Scientist: The target is thioredoxin from Planctomycetia: MGKALQVNSDNFIAEVLEFPGIVLVDFWGPGCAPCRALAPVLDAVADANDGVAKVVKVDISESDDVANHYGITTIPTIMVFKNGDLIDQLVGVQSKAKLQGIIDENK

The starting nanobody, numbered sequentially, is: QVQLVESGGGLVQPRGSLRLSCAASGFTFSIAYMSWYRQAPGKEREMVSTIDVINGKTNYSDSVKGRFTISRDNAKNTVYLHMNSLKPEDTAVYYCNAKSSSSEPWGQGTQVTVSS

Structure prediction before any mutation:
């Protein structure tokens, strides 16, 4: 079942930078209403793309070092990695169709 | 491409201190680790120190542990090597290295000479 995986600074390299394939990284935090609106969209994208793309979440209140490294100043922000390379960055709530299009273009 | 430029080398007396800098430029978001290596004349290049650029965890070779400190400045994409209690055997060309899943670029090197 494709559900977004929680990731922190201890496993970010293994789960994102060293992962072969597409990874969508959602930077989120507690008390963020737009982040809550994005969560079911990300779960739907993860479910629809199981085995093709990986969806992970980074709680910036727990992993500020990851957020600081990438200069995340606004949440939610989605970073798209392909084979460890950052290929896209999306600020704010995103539609399923937008995220699916990015996956389809890069798979 | 990622490019690395070292600076800060020079001539220093024993028990002196020196700070090396390695500035990373280009598309750096793929980098997972940054490291310092050194190569003395007639010897193989050896690891000195490594830092995980995400979580900041560090490693050191036994020969420098307690004397050298690696650190990073995320805003500048720069790592530093703070070298204290320098010895003549620390004389070498010091190289910066970055590692990603797809590449492992090296800097040009900076000479550190510890005179007696």
């Amino acid at each position: 079942m494709g559900k977004a995986l929680q990731v922190n600074s201890d496993n970010f390299i293994a789960e994102v930078l060293e992962f072969p394939g597409i990874v969508l990284v959602d930077f989120w935090g507690p008390g963020c209403a737009p982040c809550r609106a994005l969560a079911p969209v990300l779960d739907a994208v993860a479910d629809a793309n199981d085995g093709v793309a990986k969806v992970v979440k980074v709680d910036i209140s727990e992993s500020d070092d990851v957020a600081n490294h990438y200069g995340i100043t606004t949440i939610p922000t989605i970073m798209v990695f392909k084979n460890g390379d950052l290929i896209d960055q999306l600020v704010g709530v995103q539609s399923k169709a937008k995220l699916q299009g990015i996956i389809d273009e890069n798979k | 491409q990622v490019q690395l430029v070292e600076s800060g080398g020079g001539l220093v007396q024993p028990r002196g201190s020196l700070r090396l800098s390695c500035a990373a430029s280009g598309f750096t978001f793929s980098i997972a680790y940054m490291s310092w290596y050194r190569q003395a004349p007639g010897k193989e290049r050896e690891m000195v120190s490594t830092i995980d650029v995400i979580n900041g965890k560090t490693n050191y070779s036994d020969s420098v542990k307690g004397r050298f400190t690696i650190s990073r400045d995320n805003a500048k994409n720069t790592v530093y090597l703070h070298m204290n209690s320098l010895k003549p055997e620390d004389t070498a060309v010091y190289y910066c290295n970055a590692k990603s899943s797809s590449s492992e670029p090296w800097g040009q090197g900076t000479q550190v000479t510890v005179s007696s």

Colleague: Every structure and binding outcome here is a prediction from a modeled interface, not a measurement.

Scientist: Are Phe29 to Arg in the binder's CDR1 and Asp52 to Asn in CDR2 tolerated without loss of affinity?

Colleague: Yes, predicted affinity is about unchanged. Arg29 lies against the target's Tyr70 and Leu86 as Phe did, perhaps using its hydrocarbon stem in place of the ring. Asn52 only grazes target Ile13, where Asp rested. The starting design stays as our template, the best so far.

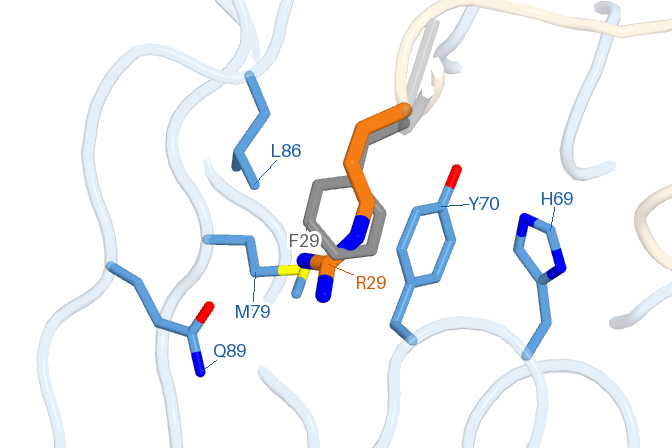
Phe29 to Arg near target Tyr70 and Leu86, with the old side chain gray, the new one orange and target residues blue. Only one of the repeated predictions is pictured each time, with dashes for its possible hydrogen bonds; some don't hold up in repeat predictions, and the text doesn't count them.

Scientist: Could Phe29 to Trp with Tyr33 to Asn, both in CDR1, weaken the interaction?

Colleague: Yes, they likely weaken it greatly, and no reliable binding arrangement emerges. Trp may be too bulky beside target Tyr70 and Leu86, or the small, polar Asn may leave target Ile13 without the cover Tyr33 gives it.

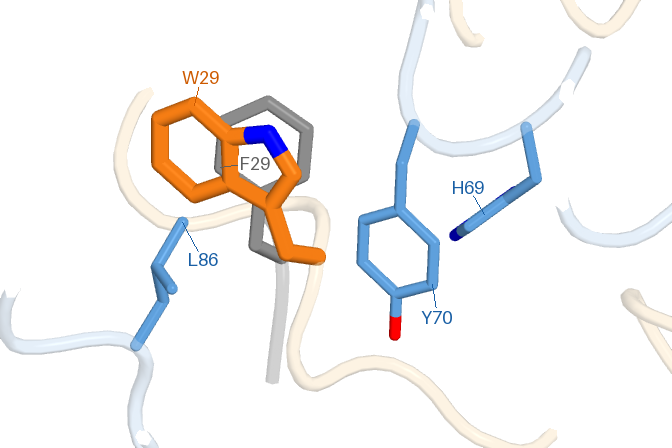
Phe29 to Trp beside target His69, Tyr70 and Leu86.

Scientist: How would a design with Val53 to Ala and Ile54 to Leu in CDR2 fare?

Colleague: Likely far worse than the template, with no dependable model of the complex. Val53 touches target His69, while Ile54 sits among target Ser9, Phe12, Ile13, Leu17, His69 and Tyr70. Ala offers less surface and Leu branches differently, so either could spoil the fit.

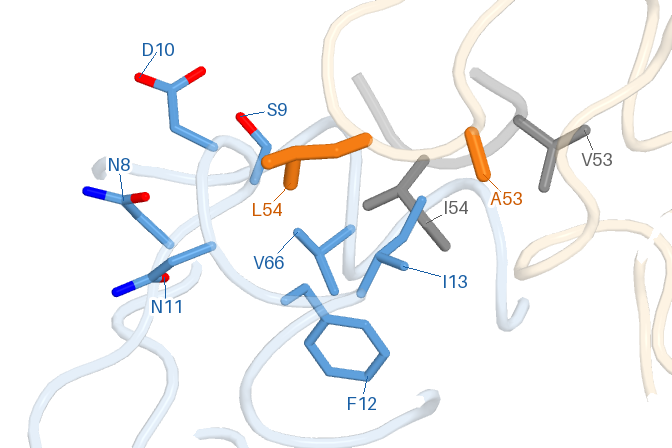
Ile54 to Leu and Val53 to Ala, laid onto the template's pose near target Ser9, Phe12 and Ile13.

Scientist: Would skipping Ile54 to Lys mean missing a better binder?

Colleague: No, predicted binding falls sharply, and the binder's placement becomes uncertain. Lys would bring a charge into the largely hydrophobic patch between two target helices, probably a costly place to bury one.

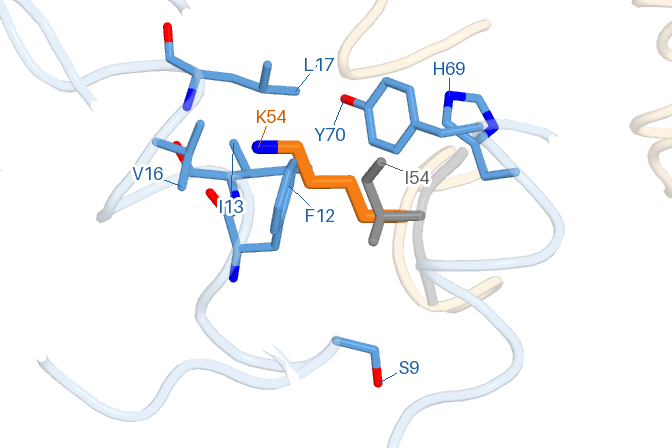
Ile54 to Lys, laid onto the template's pose among target Phe12, Ile13, Leu17 and Tyr70.

Scientist: Does affinity hold with Ile54 to Met and Asn55 to Arg?

Colleague: No, the predicted loss is large, again without a credible complex. Flexible Met may fill the patch poorly, while the much longer Arg may forfeit Asn55's hydrogen bond to the backbone of target Ser9. Their effects can't be separated.

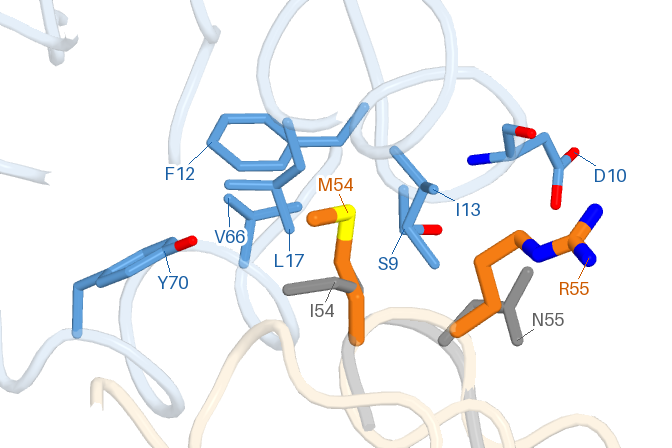
Ile54 to Met and Asn55 to Arg, laid onto the template's pose near target Ser9, Asp10 and Phe12.

Scientist: Might Phe29 to Tyr with Ala32 to Lys in CDR1 weaken binding?

Colleague: Unlikely; they should strengthen it, and this design becomes the template. Tyr29 keeps Phe's contacts. Ala32 reached only target Ile13, whereas Lys also runs along Leu17 and Glu18 and forms a salt bridge with the latter. That plausibly helps, though both changes arrive together. Binder Ser101 gains a hydrogen bond to target Gly84, while binder Ser30 loses its bonds to Gly84 and Asp85, and Ile54 slips off Leu17.

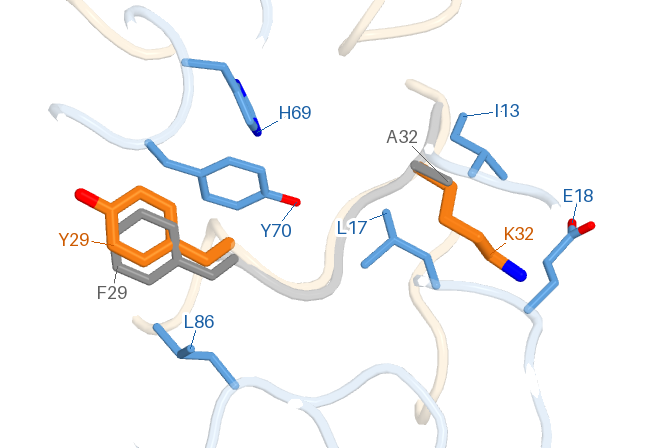
Phe29 to Tyr and Ala32 to Lys, with target Ile13, Leu17, Glu18, Tyr70 and Leu86.

Scientist: Were the binder to carry Ile54 to Tyr, plus Ser102 to Tyr in CDR3, how would it compare?

Colleague: Likely far worse than the template, with no trustworthy pose. Tyr54 might bury its hydroxyl without a partner in the hydrophobic patch. Alternatively, a large ring at 102 might crowd target Asp85, which Ser only brushes.

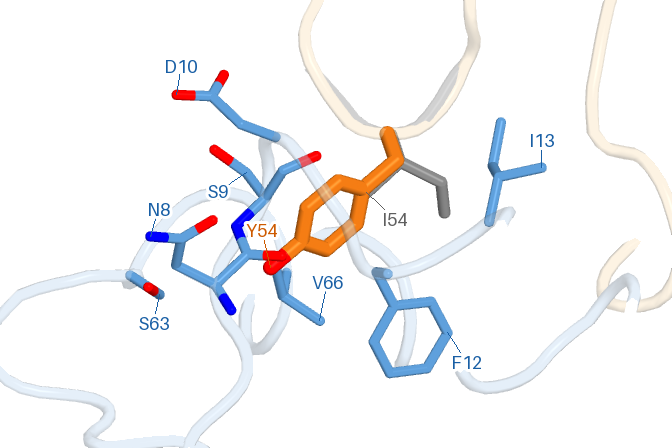
Ile54 to Tyr, laid onto the template's pose near target Phe12, Ile13 and Val66.

Scientist: If I pass over Tyr29 to Phe with Ser102 to Arg, do I miss an improvement?

Colleague: No, it should bind about the same, so the template stays. Phe29 keeps the same neighbors, and Arg102 forms a salt bridge with target Asp85. Binder Ser101 gains a hydrogen bond to Asp85 but loses one to the target's Leu17 backbone. An added charge pair need not bring a net gain.

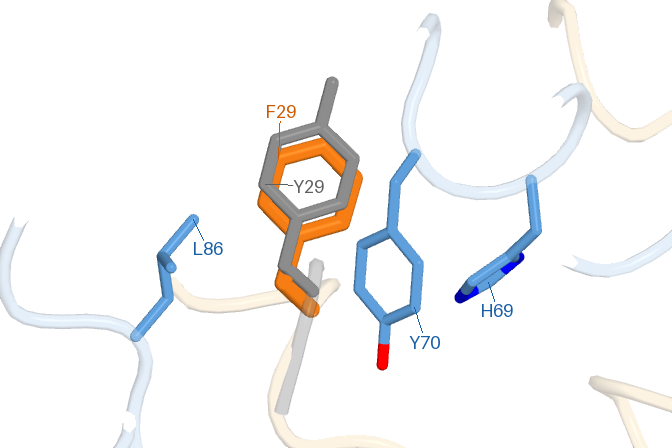
Tyr29 to Phe beside target His69, Tyr70 and Leu86.

Scientist: Are Lys32 to Arg and Ser101 to Arg tolerated?

Colleague: No, predicted affinity drops steeply, and no convincing complex forms. Arg32 keeps the charge that suits target Glu18, but has a broader tip. Ser101 hydrogen bonds to the target backbone at Leu17 and Gly84, where Arg may lack room. Either could be responsible.

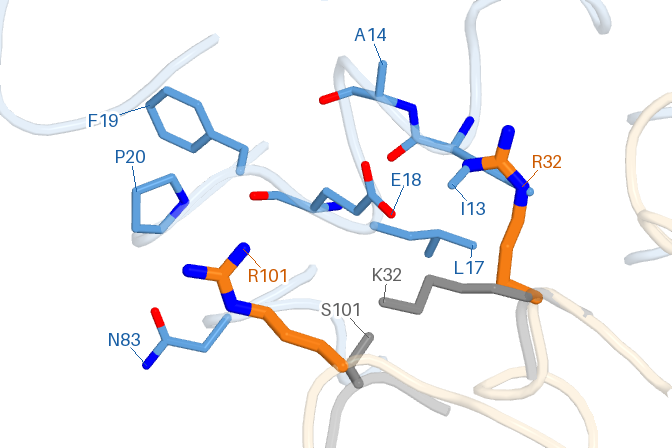
Lys32 to Arg and Ser101 to Arg, laid onto the template's pose near target Leu17, Glu18 and Asn83.

Scientist: Could Tyr29 to Phe alone weaken the interaction?

Colleague: Unlikely; it should stay similar, and we keep Tyr. Both rings rest on target Tyr70 and Leu86, so the hydroxyl seems to add little in this template. That points to Lys32 as the source of the earlier gain.

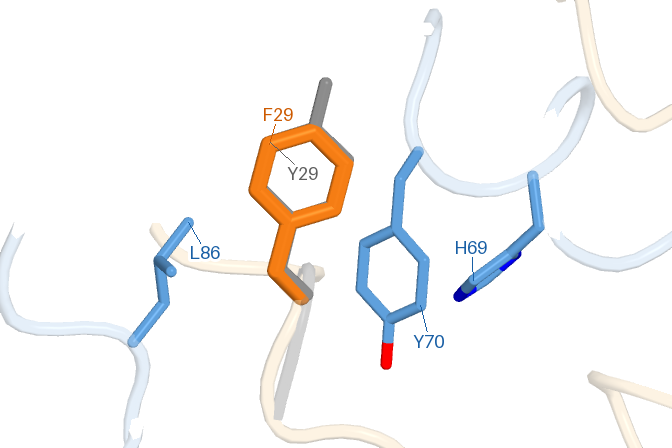
Tyr29 to Phe near target Tyr70 and Leu86.

Scientist: How would Asp52 to Asn with Ile54 to Phe fare?

Colleague: Likely better, making it the new template. Residue 52 only skims target Ile13 either way. Phe54 keeps Ile's contacts and adds target Leu17 and Val66, suggesting that a flat, nonpolar ring fills the patch more fully, although it isn't tested alone. Binder Tyr29 also reaches target Met79, and Ser30 regains its hydrogen bonds to Gly84 and Asp85.

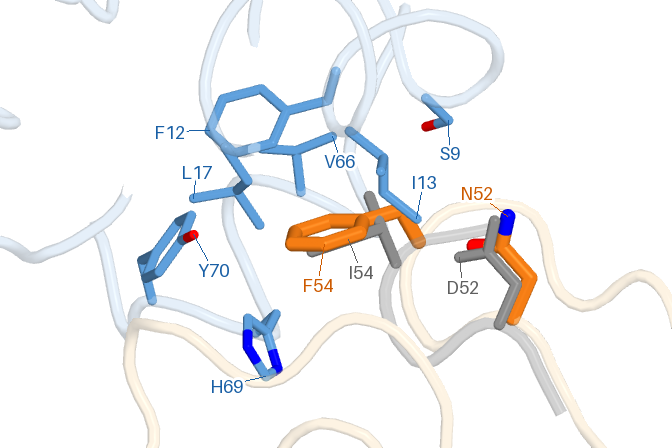
Ile54 to Phe and Asp52 to Asn, with target Phe12, Ile13, Leu17, Val66 and Tyr70.

Scientist: Would leaving out Thr28 to Ile in CDR1 mean missing a better binder?

Colleague: Yes, it is predicted to bind better and becomes the template. Thr hardly meets target His69, whereas Ile lies against it and hydrogen bonds to it through its own backbone. The larger nonpolar side chain probably helps settle the loop there.

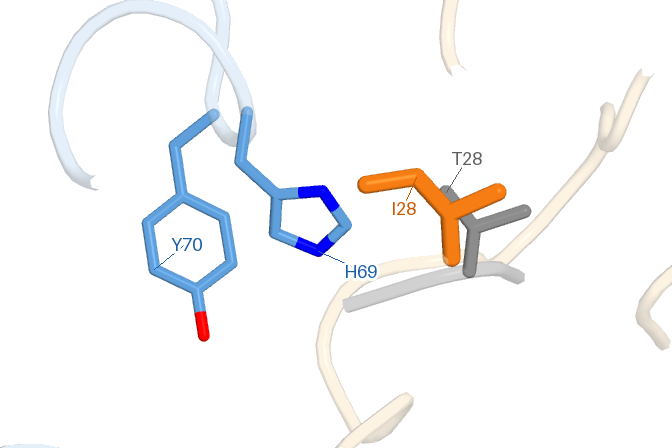
Thr28 to Ile beside target His69 and Tyr70.

Scientist: Does affinity hold with Ile28 to Thr and Tyr29 to Glu?

Colleague: No, predicted affinity declines. Thr28 has no lasting hold on target His69, undoing the previous change. Glu29 still touches target Tyr70 and Leu86 but misses Met79, and its charge may suit that nonpolar surface poorly. Binder Phe54 also loses Val66 and a backbone hydrogen bond to Ser9.

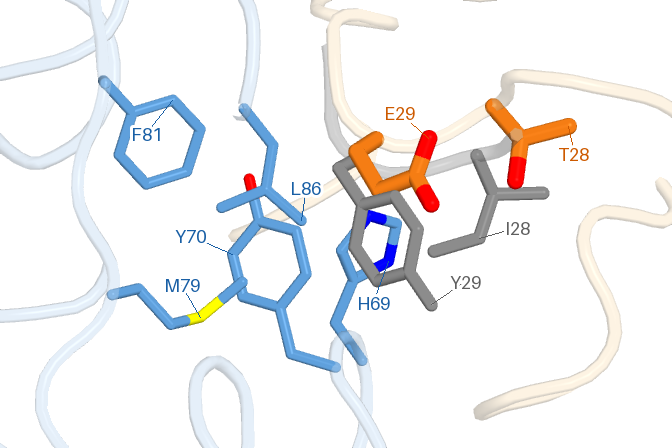
Ile28 to Thr and Tyr29 to Glu, with target His69, Tyr70, Met79 and Leu86.

Scientist: Might Tyr33 to Ile weaken binding?

Colleague: Yes, it likely does. Tyr33 leans on target Ile13, which the shorter Ile cannot steadily reach. Binder residues 28, 29 and 54 each lose a contact too, so the ring may help position both loops.

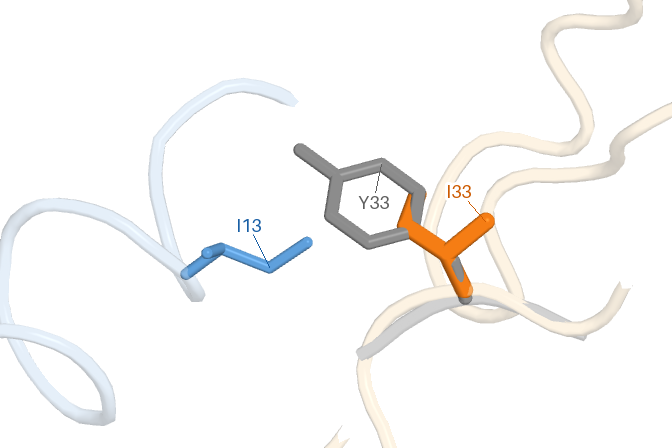
Tyr33 to Ile beside target Ile13.

Scientist: How would a binder with Ile28 to Val and Ser30 to His compare?

Colleague: Likely far worse than the template. Val28 keeps the backbone hydrogen bond to target His69 but no longer nestles against it. His30 still bonds to target Asp85, but trades the backbone of Gly84 for that of Leu86. Its bulk may shift the binder, since Tyr29 leaves Met79 and Lys32 loses its packing against Glu18. Neither change can be blamed alone.

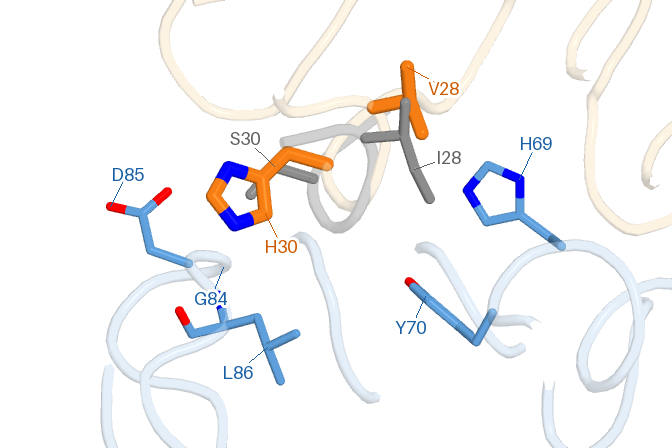
Ile28 to Val and Ser30 to His, with target His69, Gly84, Asp85 and Leu86.

Scientist: Would I miss an improvement by skipping Tyr29 to Phe on this template?

Colleague: No, predicted binding declines. Phe retains the contacts with target Tyr70, Met79 and Leu86, so they don't explain the loss. A change that looks neutral on one template can matter on another.

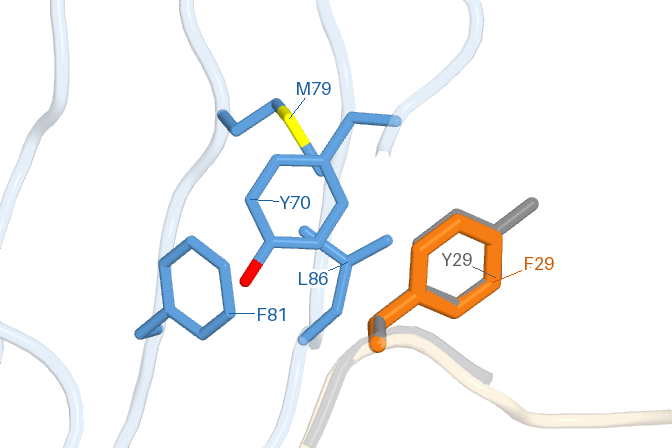
Tyr29 to Phe among target Tyr70, Met79, Phe81 and Leu86.

Scientist: Is Asn55 to Gln tolerated?

Colleague: No, the predicted loss is large. Asn55 touches target Ser9 and Asp10 and hydrogen bonds to the latter. Gln bonds to Asp10's backbone instead and leaves Ser9, as does the backbone hydrogen bond from binder Phe54. One extra methylene apparently disturbs the fit against this target loop.

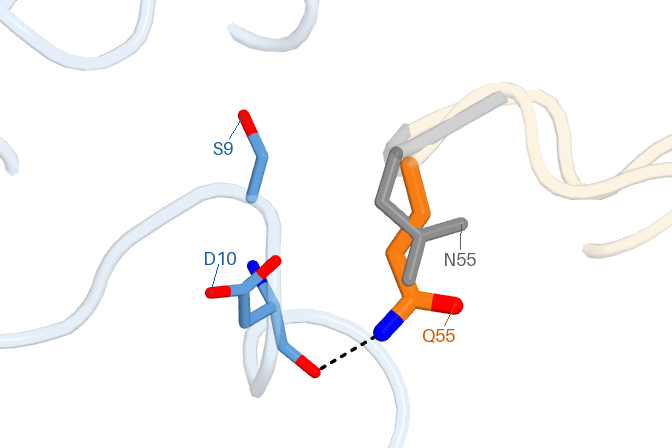
Asn55 to Gln beside target Ser9 and Asp10.

Scientist: Which design is best overall?

Colleague: The one carrying Thr28 to Ile, Phe29 to Tyr, Ala32 to Lys, Asp52 to Asn and Ile54 to Phe. It has a confidently modeled interface and is predicted to bind far better than the start: QVQLVESGGGLVQPRGSLRLSCAASGFIYSIKYMSWYRQAPGKEREMVSTINVFNGKTNYSDSVKGRFTISRDNAKNTVYLHMNSLKPEDTAVYYCNAKSSSSEPWGQGTQVTVSS

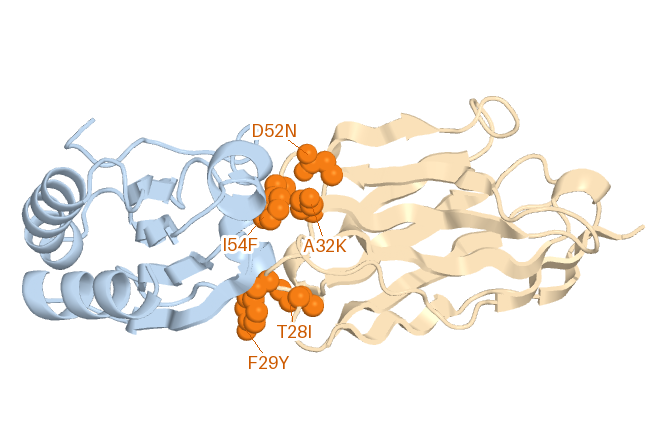
The final complex, with the target pale blue, the binder pale orange and side chains that differ from the start as orange spheres.

Scientist: So what does this target want from a binder?

Colleague: The predictions favor Phe at binder position 54, filling the patch around target Phe12, Ile13, Leu17, Val66 and Tyr70, with a short Asn55 beside it. In CDR1 they favor Ile28 against target His69, Tyr29 over Tyr70, Met79 and Leu86, Lys32 paired with Glu18, and Tyr33 on Ile13. Small serines at 30 and 101 hydrogen bond to the target backbone. The unchanged Phe27 meets target Leu86, while framework Arg72, Asn74 and Asn77 engage the helix bearing Asp65 and His69. Positions 52 and 102 appear to matter less.

The predictions argue against Lys at 54, Gln at 55, Ile at 33 and a return to Thr at 28 or Phe at 29. Leu, Met or Tyr at 54 and bulky residues at 30 or 101 also look unfavorable, though each appears only alongside another change. Across this interface, they favor a close match in shape as well as chemistry.